# Antibody mutations against ribosomal protein eL18

The target was large ribosomal subunit protein eL18 from Candidatus Thermoplasmatota, possibly a single domain of it.

Target sequence: MKKSNPQITELIDYLYESAEKHGADIWKAVAKKLEKPSRNWAEVNVEKIAKHLNEGETALVTGKVLGDGIASKMEVAAINFSEQARKKIEEAGGKCYSLREIVDKNPKGKGIRIIGG

Starting Fv, numbered sequentially along each chain: VH: EVQLQESGPSLVKPSQTLSLTCSVTGDISHFGRYSWIRKFPGNKLEYMGYIYSDGPINYHPSLKSRISITRDTSKNQYYLQLNSVTTEDTATYYCASFWDDVWGAGTTVTVSS VL: DIVLTQSPATLSVTPGDSVSLSCRASQSVENFLHWYQQKSHESPRLLIKYAKRVASGIPSRFSGSGSGTDFTLSINSVETEDFGMYFCQQRFRSPTTFGGGTKLEIK

All structures and binding outcomes here were computed by a prediction model, not measured.

## 1. VH Tyr52Trp, VH Trp99Gly and VL Val54Leu

VH Tyr52 in CDR-H2 lay against target Lys21. VH Trp99 in CDR-H3 rested on target Asp13 and Glu17, hydrogen-bonding to the latter, while VL Val54 in CDR-L2 had no regular contact.

With these mutations, predicted binding came out much weaker than for the template, the starting Fv. The variant could not be placed reliably. Losing the Trp99 ring may have hurt, but the three effects could not be separated.

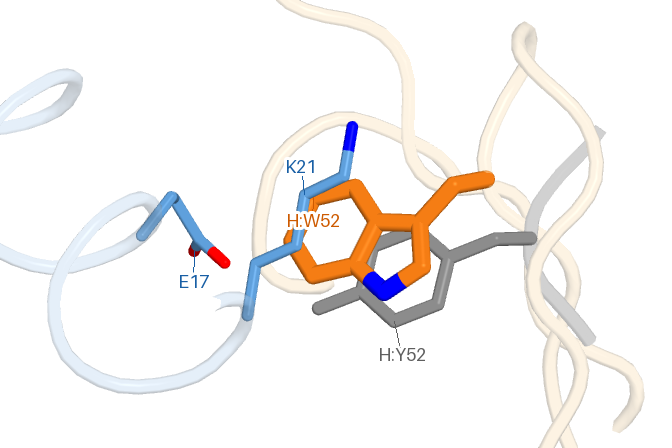
VH Tyr52Trp with target Glu17 and Lys21, showing the old side chain in gray, the new in orange and the target's residues in blue. Each close-up shows one of several predicted models, with close polar atoms joined by dashes; some don't hold up in repeat predictions, and the text doesn't count them.

## 2. VL Ser94Lys

VL Ser94 in CDR-L3 made no lasting contact with the target.

Ser94Lys was expected to improve binding, and the variant became the template. The lysine made no lasting contact either, so the contacts did not explain the gain.

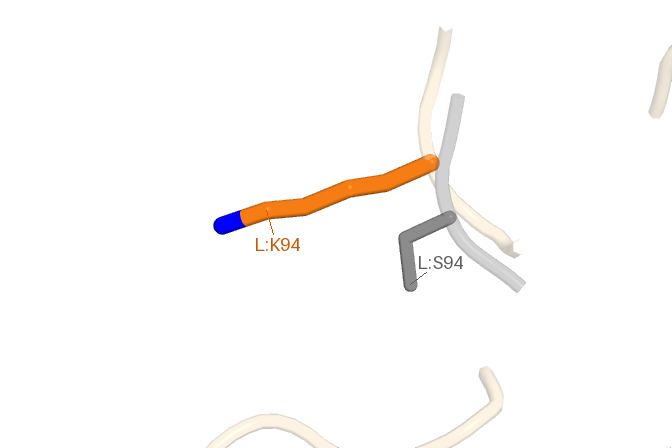
VL Ser94Lys, with no target residue near enough to draw.

## 3. VH Tyr52Trp

This time the ring against target Lys21 was enlarged on its own.

Of the template and the Tyr52Trp variant, the better predicted binder was the template, by far. No dependable binding mode emerged. The larger indole may not have fitted among this template's neighboring residues.

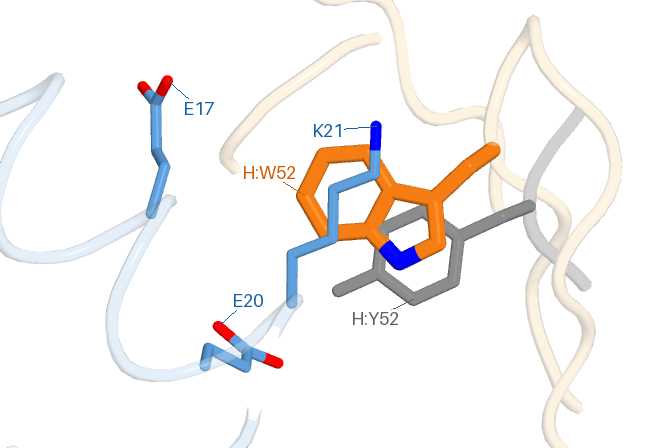
VH Tyr52Trp with target Glu17, Glu20 and Lys21.

## 4. VH Asp54Asn, VL Lys52Arg and VL Phe92Trp

VH Asp54 in CDR-H2 formed a salt bridge with target Lys21. VL Lys52 in CDR-L2 grazed target Met1, and VL Phe92 in CDR-L3 grazed target Lys28.

As I read the prediction, this set was a large loss for binding. The variant's position was uncertain. Neutral asparagine cannot form a salt bridge, a plausible cost, although either VL mutation could have contributed.

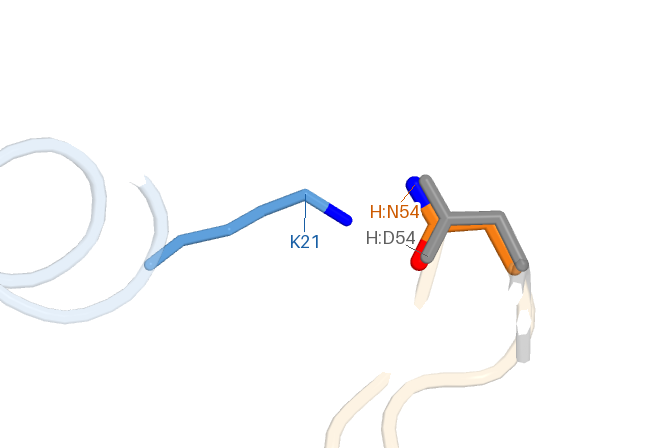
VH Asp54Asn with target Lys21, the variant overlaid on the earlier design's pose.

## 5. VH Phe98Ile

VH Phe98 in CDR-H3 had no regular target contact.

With Phe98Ile, modelled binding came out stronger than for the template, and the mutation was kept. Isoleucine also stayed off the target, but VL Arg53 gained a salt bridge with target Glu35. The smaller side chain may have acted indirectly, shifting how the Fv sat.

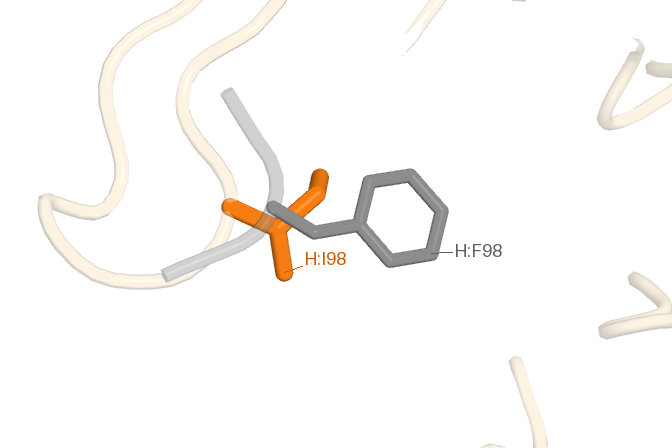
VH Phe98Ile, with no target residue close enough to show.

## 6. VH Tyr52Trp, VH Pro56Phe and VH Ile57Thr

All three positions lay in CDR-H2. Tyr52 leaned on target Lys21, whereas Pro56 and Ile57 made no lasting contact.

The combination was expected to weaken binding severely. It yielded no trustworthy complex. Adding these two mutations had not made Trp52 workable in this template.

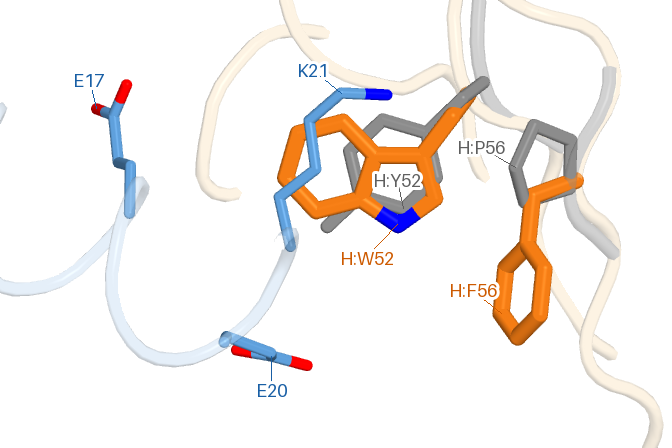
VH Tyr52Trp and Pro56Phe with target Glu17, Glu20 and Lys21, overlaid on the earlier design's pose.

## 7. VH Pro56Phe

VH Pro56, which did not engage the target, was now replaced alone.

Between the template and this variant, the prediction strongly favored the template. The variant could not be positioned with confidence. Proline restricts the backbone, and exchanging it for a bulky ring may have unsettled CDR-H2 in this setting.

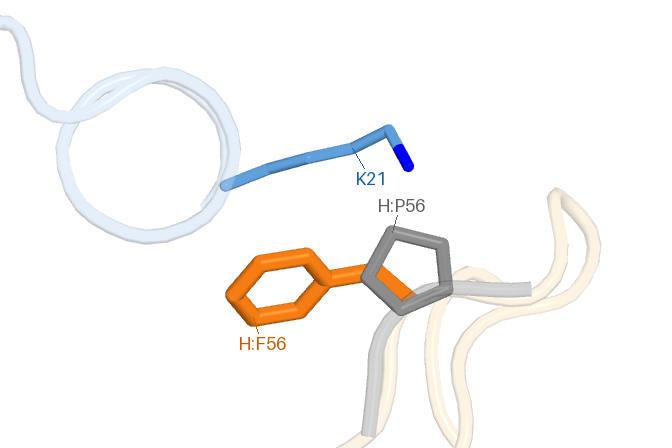
VH Pro56Phe with target Lys21, overlaid on the earlier design's pose.

## 8. VH Phe31Tyr

VH Phe31 in CDR-H1 nestled against target Tyr14, Glu17, Ser18 and Lys21.

To my eye, Phe31Tyr was a major loss for predicted binding. No reliable arrangement was found. Tyrosine adds only a hydroxyl, but a closely surrounded ring may have had neither room nor a hydrogen-bond partner for it.

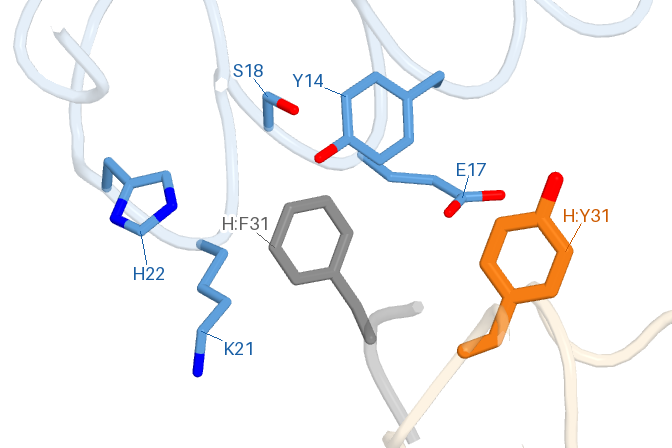
VH Phe31Tyr with target Tyr14, Glu17, Ser18, Lys21 and His22, overlaid on the earlier design's pose.

## 9. VH His30Asn

VH His30 in CDR-H1 rested against target Tyr14.

With His30Asn, computed binding came out far weaker than for the template. The placement was again uncertain. The smaller amide may have given up packing on Tyr14 with nothing in this template to compensate.

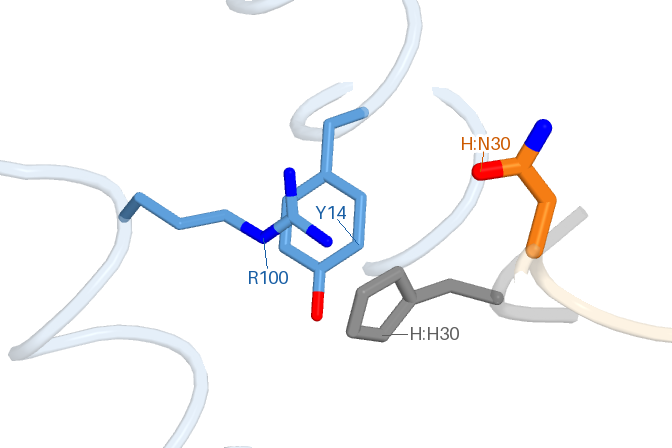
VH His30Asn with target Tyr14 and Arg100.

## 10. VH Asp54Asn, VH Pro56Trp and VL Phe32Gly

VH Asp54 paired with target Lys21, and VH Pro56 had no regular contact. VL Phe32 in CDR-L1 lay against target Tyr16 and Lys28.

These mutations were expected to weaken binding greatly. No dependable complex resulted. The variant removed a charge, added bulk and stripped away a packing side chain, and any of these could have been responsible.

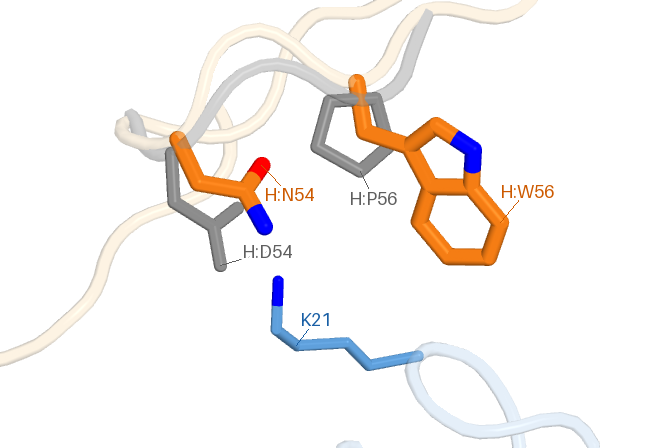
VH Pro56Trp and Asp54Asn with target Lys21, overlaid on the earlier design's pose.

## 11. VH Gly32Arg

VH Gly32 in CDR-H1 made no lasting target contact.

Of the two, template and Gly32Arg variant, the template was predicted to bind far better. The variant had no well-defined placement. A long, charged side chain may have been hard to accommodate where there had been none.

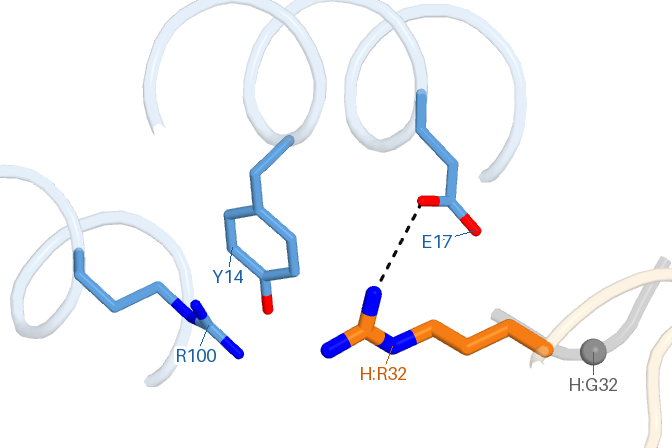
VH Gly32Arg with target Tyr14, Glu17 and Arg100.

## 12. VL Phe32Leu

The ring of VL Phe32 covered parts of target Tyr16 and Lys28.

The way I see it, Phe32Leu was a predicted gain for binding, and it joined the template. Leucine touched the same residues. It probably preserved the hydrophobic packing that glycine could not offer in variant 10, though the contacts did not show why it surpassed phenylalanine.

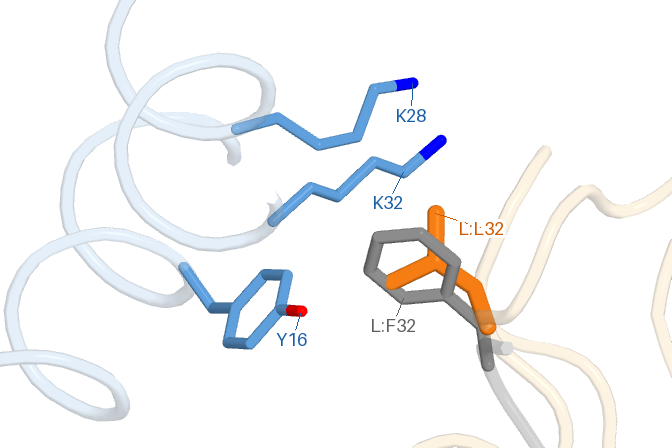
VL Phe32Leu with target Tyr16, Lys28 and Lys32.

## 13. VH His30Asn, VH Tyr52Trp and VH Pro56Phe

VH His30 touched target Tyr14, VH Tyr52 touched target Lys21, and VH Pro56 had no regular contact.

With all three mutations, predicted binding came out stronger than for the template, and all were carried forward. Asn30 left the target, Trp52 lay against target Glu17 and Lys21, and Phe56 reached Lys21 too. Aromatic faces suit the long hydrocarbon stem of lysine.

Elsewhere, VH Arg33 switched its salt bridge from target Glu20 to Glu17, and VH Tyr50 hydrogen-bonded to Glu20. VH Trp99 reached target Tyr14, while VH Phe31 lost Lys21.

Each mutation had fared much worse alone, so they may have enabled a joint rearrangement. The template had also acquired VL Leu32 since those tests, and no single mutation could be credited.

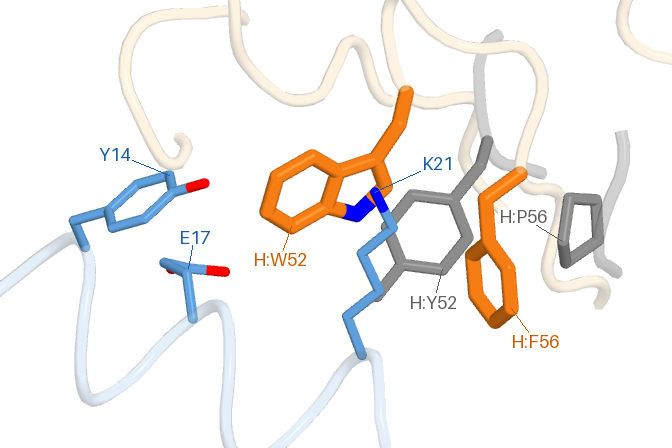
VH Tyr52Trp and Pro56Phe with target Tyr14, Glu17 and Lys21.

## 14. VH Gly32Arg

VH Gly32, still without a regular contact, was mutated in the updated template.

Gly32Arg was expected to weaken binding sharply. The arginine lay against target Tyr14 and formed a salt bridge with Glu17, but approached the like charge of target Arg100. VH Arg33 moved from Glu17 back to Glu20. VH Trp99 hydrogen-bonded to Glu17 but lost Tyr14, and VL Glu30 lost its salt bridge with target Lys28.

The newcomer seemed to take over existing partners while adding repulsion.

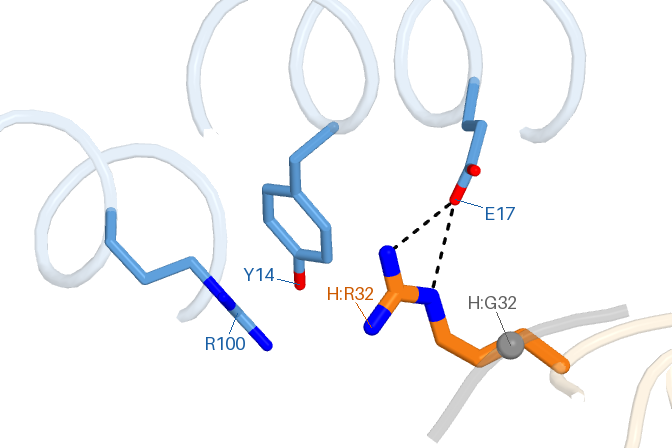
VH Gly32Arg with target Tyr14, Glu17 and Arg100.

## 15. VH Gly32Arg, VL Arg91Ile and VL Phe92Asn

VH Gly32 did not engage the target. In CDR-L3, VL Arg91 formed a salt bridge with target Glu20, and VL Phe92 brushed target Lys28.

Of the template and this variant, the template was much the better predicted binder. The variant could not be placed reliably. Isoleucine could not pair with Glu20, but Gly32Arg alone had already been very costly, leaving the VL effects unresolved.

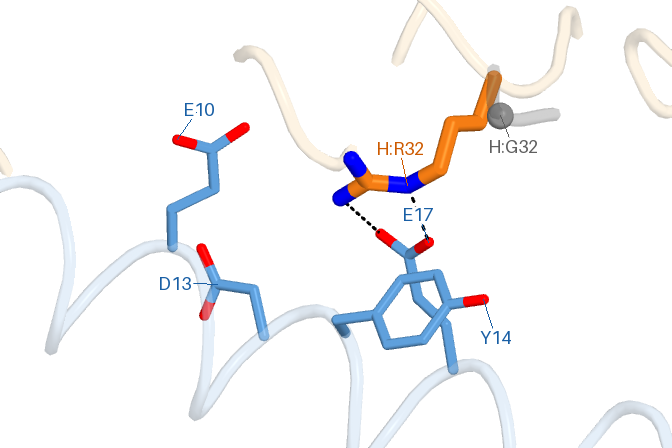
VH Gly32Arg with target Glu10, Asp13, Tyr14 and Glu17.

## 16. VH Tyr50Met, VH Phe56Tyr and VL Asn31Gly

In CDR-H2, VH Tyr50 hydrogen-bonded to target Glu20 and VH Phe56 rested on target Lys21. VL Asn31 in CDR-L1 hydrogen-bonded to target Tyr16.

In my reading, these mutations were a heavy loss for modelled binding. Met50 only grazed Glu20 and Gly31 lost contact, while Tyr56 touched target Lys21 and His22. VL Phe92 gained packing and a backbone hydrogen bond with target Lys28. However, VL Glu30 lost its salt bridges with target Lys28 and Lys32, as did VL Arg53 with target Glu35.

The lost polar contacts probably outweighed the additions, though no mutation was isolated.

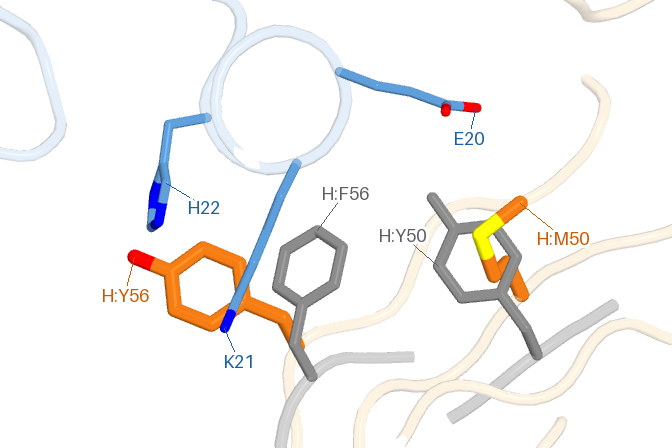
VH Phe56Tyr and Tyr50Met with target Glu20, Lys21 and His22.

## The resulting design and what eL18 wants

Variant 13 was the best overall, with a confidently modelled interface and far stronger predicted binding than the starting Fv. It carried VH His30Asn, Tyr52Trp, Pro56Phe and Phe98Ile, plus VL Phe32Leu and Ser94Lys.

Final sequence: VH: EVQLQESGPSLVKPSQTLSLTCSVTGDISNFGRYSWIRKFPGNKLEYMGYIWSDGFINYHPSLKSRISITRDTSKNQYYLQLNSVTTEDTATYYCASIWDDVWGAGTTVTVSS VL: DIVLTQSPATLSVTPGDSVSLSCRASQSVENLLHWYQQKSHESPRLLIKYAKRVASGIPSRFSGSGSGTDFTLSINSVETEDFGMYFCQQRFRKPTTFGGGTKLEIK

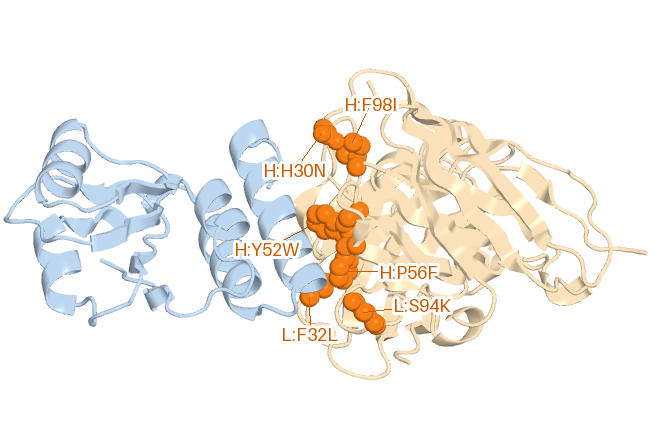
The whole final complex, with the target pale blue, the binder pale orange and side chains that differ from the start as orange spheres.

The predictions favored complementary charges across a largely helical surface. Target Asp13 paired with VL Lys49 and Arg53, Glu35 with VL Arg53, Glu17 with VH Arg33, and Glu20 with VL Arg91. Acidic partners suited the target's lysines: VH Asp54 for Lys21, and VL Glu30 for Lys28 and Lys32.

They also favored aromatic and hydrophobic packing. VH Trp52 and Phe56 covered target Lys21, VH Trp99 spanned target Asp13, Tyr14 and Glu17, and VL Leu32 and Tyr50 met target Tyr16. Hydrogen bonds ran from VH Tyr50 to target Glu20 and from VL Asn31 to target Tyr16. Many of these roles rested on modelled contacts rather than isolated mutations.

The predictions argued against arginine at VH 32, tyrosine at VH 31 in the template tested, and combinations that removed established polar contacts. VH Asn30, Trp52 and Phe56 were favored only as a set, in a template with VL Leu32, so a mutation that scored poorly alone could still belong in a better combination.